A nanobody against the Hpt domain-containing protein of Plesiomonas

We start with a nanobody of 116 residues, modelled against a helical face of the Hpt domain-containing protein from Plesiomonas.

Target sequence: MMQLQKSERADAEWIDLQVLGELKHEIGADVLKEVIEVYLTELGEHVEQMQQARHQNDWVALGKLAHCIKSSSGSLGALRLYQAALSVETLCRKGAGEQCVPDYDNFLDFAGPTRDALLAYLEN

Starting design: QLQLVESGGGLVQAGGSLRLSCTASGSVLRMGWFRQGPGKEREFVAYIFTAAGGTYYADSVKGRFTISRDNAKNTLYLQMNSLKSEDTAVYYCAARDDSKSKKRVWGKGTRVTVSS

The binder's F44, Y47, F49 and Y56 cover a largely hydrophobic target patch that includes L23, I27, V31 and V35. Binder L29 and R30 hydrogen-bond to target S75, while binder R96, D98 and R104 form salt bridges with target E22, K70 and E26, respectively. Nothing here is measured: the structures are predicted, and each effect on binding is a computed judgment of the interface.

1. Our first mutant is G53→S, at a glycine with no lasting target contact. The mutation is predicted to be neutral. Serine finds no partner either, which probably explains the result, and we keep the starting design.

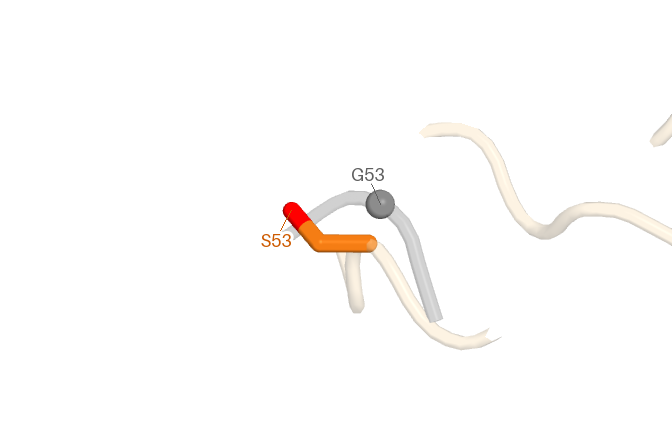
G53→S, with no target residue near enough to draw; close-ups show the old side chain in gray, the new in orange and target residues in blue. Each close-up shows one of several predicted models, with close polar atoms joined by dashes; a bond that most other predictions lack is treated as absent in the text.

2. Next is A51→G, where the alanine grazes target C68. Predicted affinity increases, and this becomes the best design so far. The glycine lightly touches target C68 and S71. Such faint contacts hardly explain the gain, though a more flexible backbone may help the loop settle.

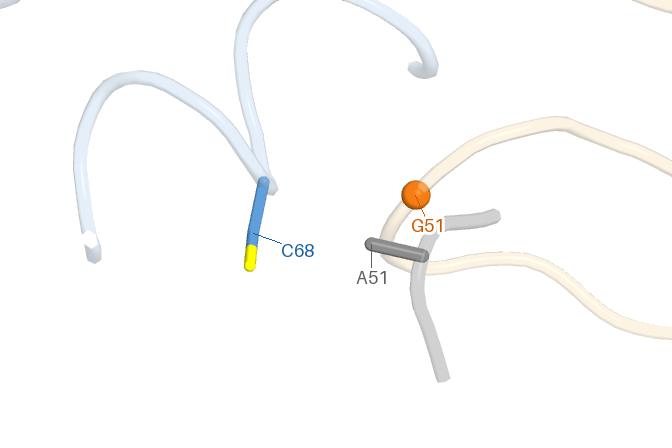
A51→G beside target C68.

3. K102→I replaces a lysine that rests against target Y82. The calculation shows no real preference, so lysine stays. Isoleucine brushes target V19, G74 and L79 instead, perhaps trading one modest interaction for another.

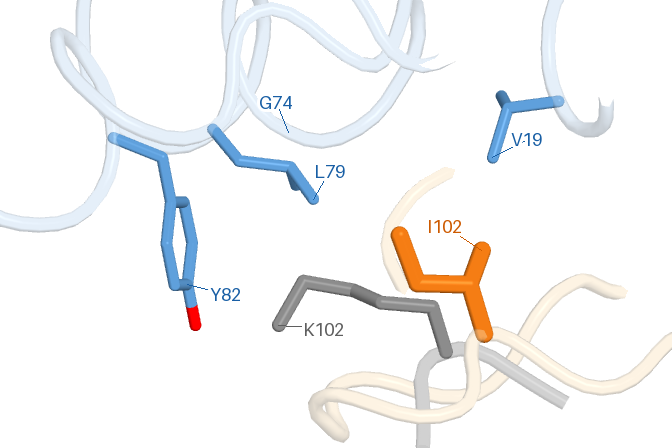
K102→I with target V19, G74, L79 and Y82.

4. Now consider F49→L, where the ring lies against target V35 and S75. This is expected to hurt, and we leave it behind. Leucine only skims those residues, and binder Y47 loses a hydrogen bond to target E26. The shorter, branched side chain probably fills the space less well.

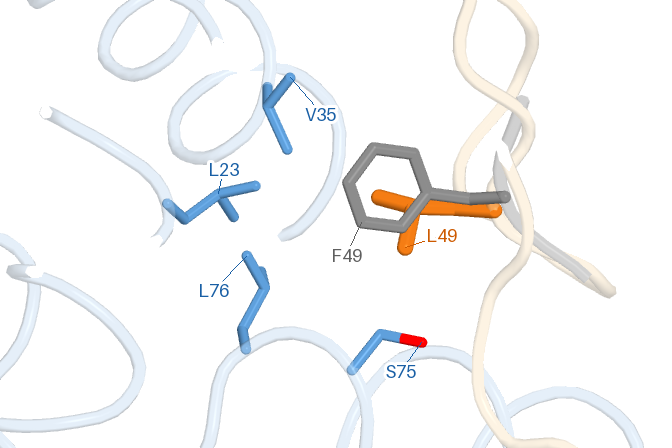
F49→L with target L23, V35, S75 and L76.

5. Y47→K changes a tyrosine that covers target L23 and I27 and hydrogen-bonds to target E26. Predicted affinity decreases sharply. The binder can no longer be placed reliably, so we have no new contacts to read. Lysine could in principle pair with the glutamate, but it likely cannot replace a ring that holds a hydroxyl in position.

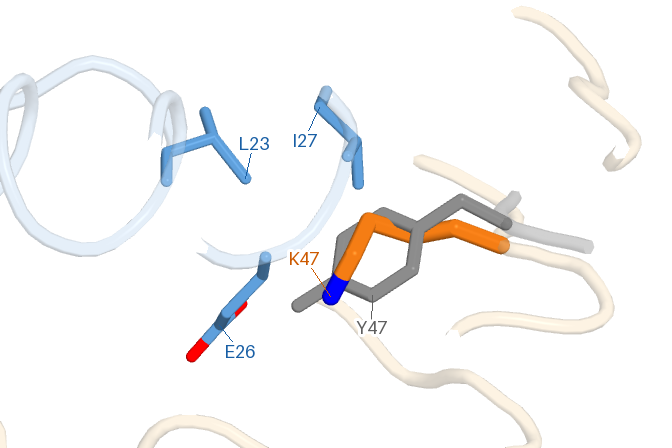
Y47→K with target L23, E26 and I27.

6. With F49→M we return to the ring against target V35 and S75. Predicted affinity is about unchanged, and phenylalanine stays. Methionine nestles against target V35, S72 and L76, although binder Y47 again loses its bond to target E26. A long, flexible hydrophobic chain seems to fill this space in a way leucine cannot.

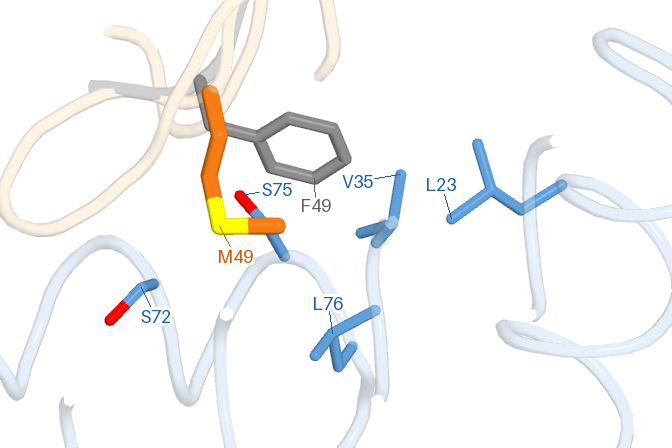
F49→M with target L23, V35, S72, S75 and L76.

7. In T50→N, the original threonine makes only glancing contact with target S71 and S72. The mutation comes out neutral in the calculation and is not kept. Asparagine touches the same serines just as lightly, suggesting that neither side chain contributes much.

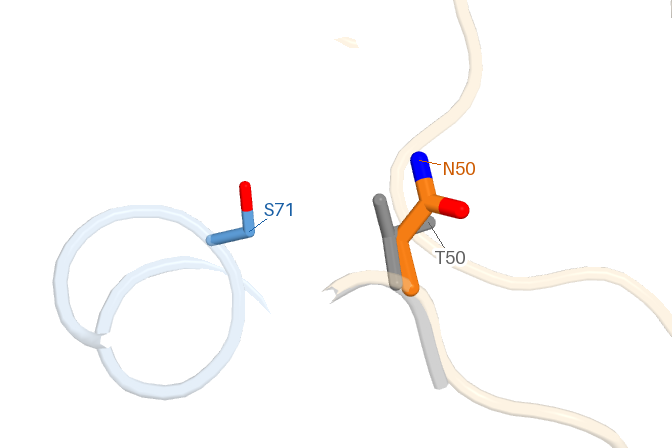
T50→N beside target S71.

8. F49→R puts arginine where phenylalanine meets target V35 and S75. The calculation strongly disfavors it. No dependable binding arrangement emerges, plausibly because burying a charge beside a valine costs too much lost hydration.

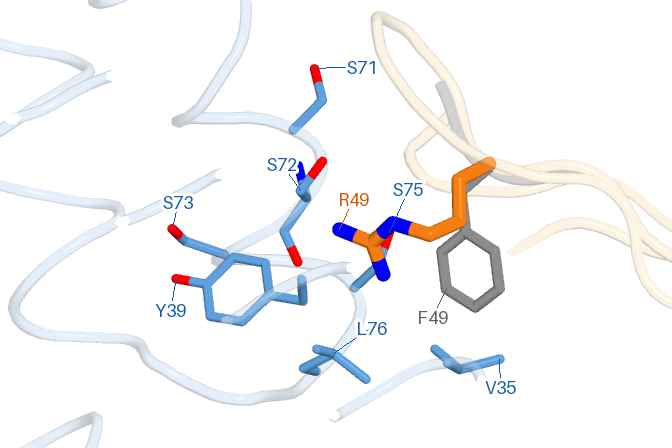
F49→R laid onto the earlier design's pose, with target residues including V35, Y39, S75 and L76.

9. We move to Y56→L, at a tyrosine lying along target V31, E34 and V35. This is predicted to be highly deleterious. The binder's position becomes uncertain, and we can only infer that leucine is too small to cover this stretch of helix, or lacks a useful polar tip.

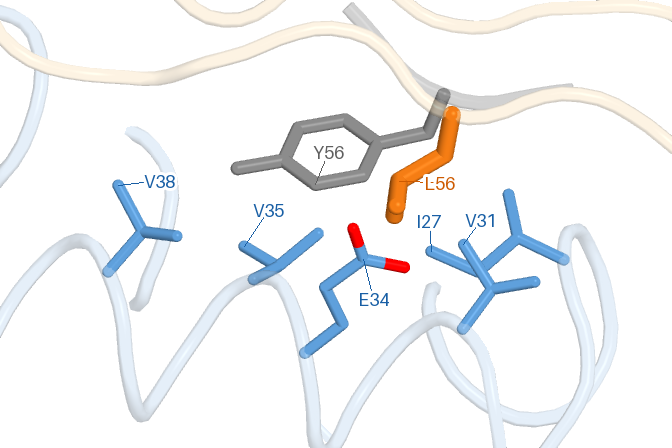
Y56→L laid onto the earlier design's pose, with target I27, V31, E34, V35 and V38.

10. R30→K alters an arginine that leans on target L23 and hydrogen-bonds to the backbone of target S75. Predicted affinity decreases, and the complex is too uncertain for us to assign contacts. Since lysine keeps the charge, the reach and hydrogen-bonding geometry of arginine probably matter.

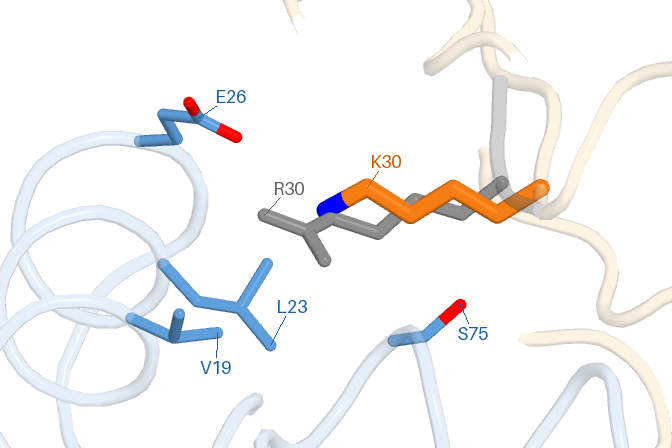
R30→K with target V19, L23, E26 and S75.

11. Y56→W enlarges the ring that sits on target V31, E34 and V35. It is expected to hurt badly. As with leucine, the binder finds no convincing placement. Being aromatic is apparently not enough, and the site may need tyrosine's particular shape or its hydroxyl.

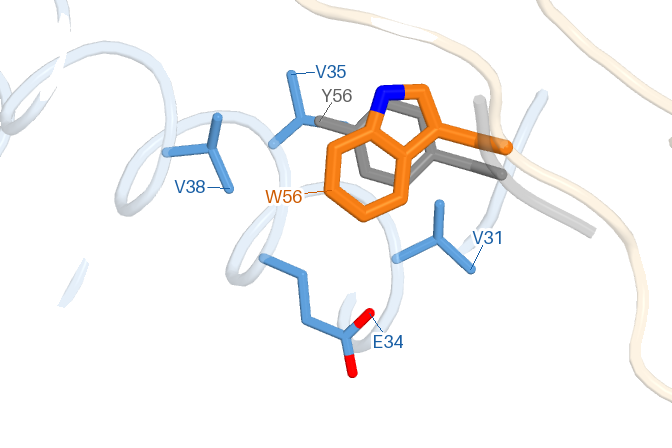
Y56→W with target V31, E34, V35 and V38.

12. Still building on A51→G alone, we come to R96→L, where arginine forms a salt bridge with target E22. Predicted affinity increases greatly, giving a new best design so far. Leucine gives up the bridge and settles against target S75. An exposed salt bridge often yields little net energy, so a compact nonpolar side chain may simply fit better, though this contact alone hardly explains so large a gain.

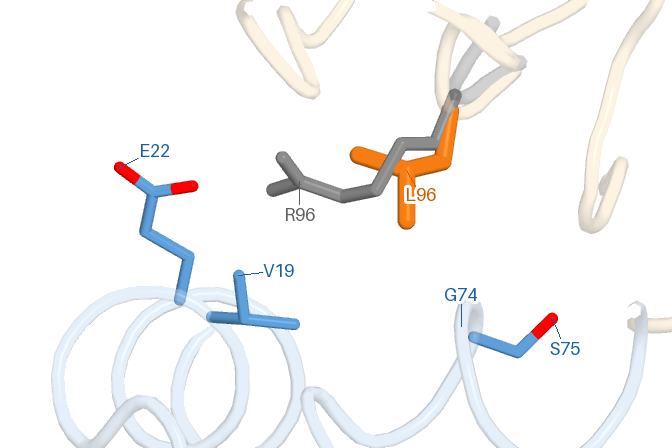
R96→L with target V19, E22, G74 and S75.

13. A52→L changes an alanine that contacts target E42 and hydrogen-bonds through its backbone to target S72. The mutation is predicted to be beneficial, and we carry it forward. Leucine loses those interactions but fits against target V38, Y39 and S72. Binder F49 now reaches target L23, while binder T50 presses on target S71 and forms a backbone-to-backbone hydrogen bond with target S72. The larger side chain likely covers more hydrophobic surface and reseats the loop.

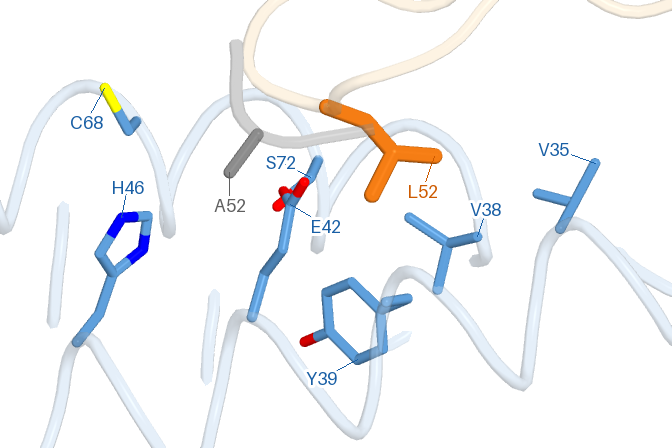
A52→L with target residues including V38, Y39, E42 and S72.

14. Next comes R30→G. In the best design so far, this arginine contacts target L23 and S75, bonds to the S75 backbone and forms a salt bridge with target E26. Predicted affinity falls steeply. Glycine retains only a faint touch on S75. Binder T50 loses its hold on target S71 and S72, binder L52 trades target V38 for E42 and a backbone bond to S72, and binder W106 meets target E26. These shifts apparently cannot make up for the missing side chain.

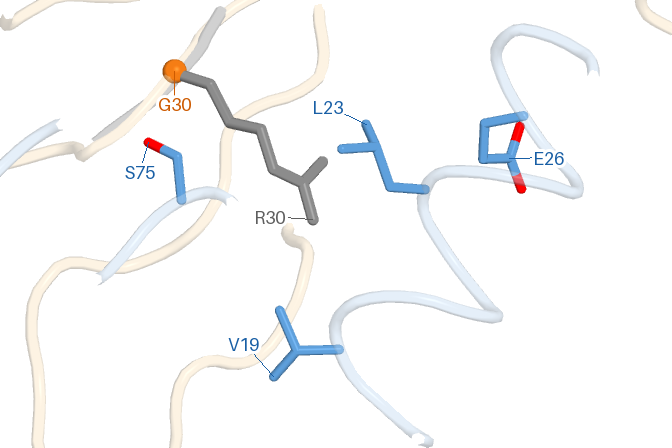
R30→G with target V19, L23, E26 and S75.

15. R30→Q places a neutral amide where arginine engages target L23, E26 and S75. The calculation disfavors it, though less than glycine. Glutamine keeps the contact and hydrogen bond with S75 but misses L23 and E26, so it seems to do only part of arginine's job.

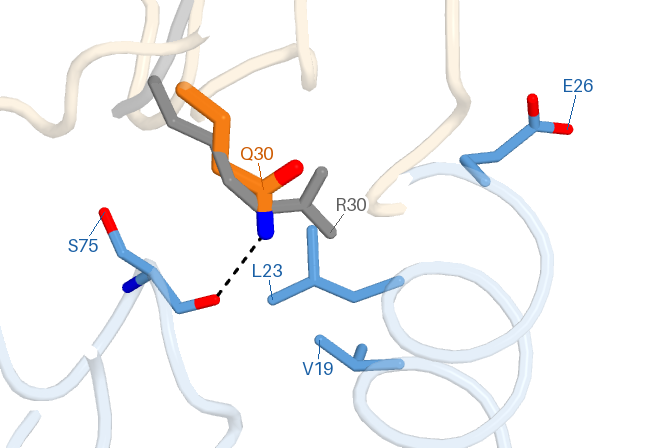
R30→Q with target V19, L23, E26 and S75.

16. Y47→F removes the hydroxyl from the tyrosine that lies over target L23 and I27 and bonds to target E26. The predicted effect is strongly deleterious. Phenylalanine touches target I27 and V35, with the bond gone. Binder F49 shifts from target L23 to S72 and binder T50 loses target S71 and S72, while binder G51 bonds to target S71 and binder L52 meets target H46. The hydroxyl probably anchors the ring and keeps its neighbors aligned.

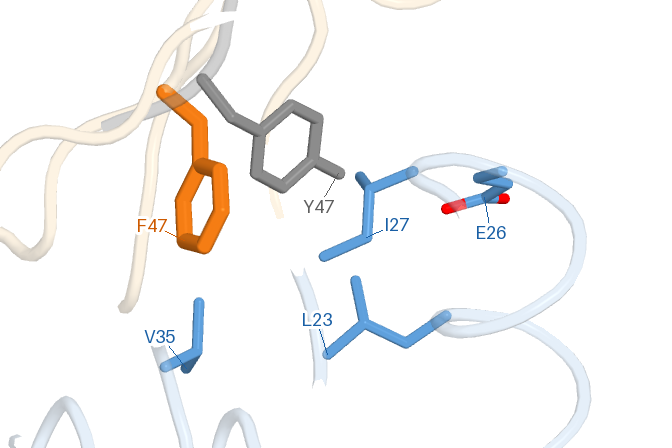
Y47→F with target L23, E26, I27 and V35.

The best design overall is A51→G + A52→L + R96→L, with a confidently modelled interface and much higher predicted affinity than the start.

Final design: QLQLVESGGGLVQAGGSLRLSCTASGSVLRMGWFRQGPGKEREFVAYIFTGLGGTYYADSVKGRFTISRDNAKNTLYLQMNSLKSEDTAVYYCAALDDSKSKKRVWGKGTRVTVSS

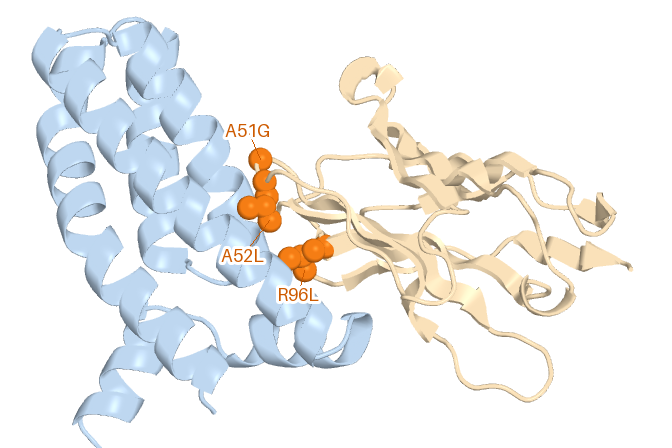
The final complex, with the target in pale blue, the binder in pale orange and side chains that differ from the start as orange spheres.

So what does this target want from a binder? The predictions favor close hydrophobic cover of its helices, held in place by precise polar contacts. On the binder, that means tyrosine at 47, joining target L23 and I27 to E26, and arginine at 30, spanning target L23, E26 and S75. It means tyrosine at 56, along target V31, E34 and V35, and phenylalanine or methionine at 49. Leucine is favored at binder positions 52, against target V38 and Y39, and 96, against target S75, with glycine at binder position 51. Binder L29, F34, F44, D98 and R104 also make contacts but remain untested.

The mutations tried at binder positions 50, 53 and 102 make little predicted difference. The calculations advise against leucine or arginine at 49, leucine or tryptophan at 56, lysine at 47, and glycine or glutamine at 30. They also disfavor Y47→F and R30→K, however conservative those mutations look.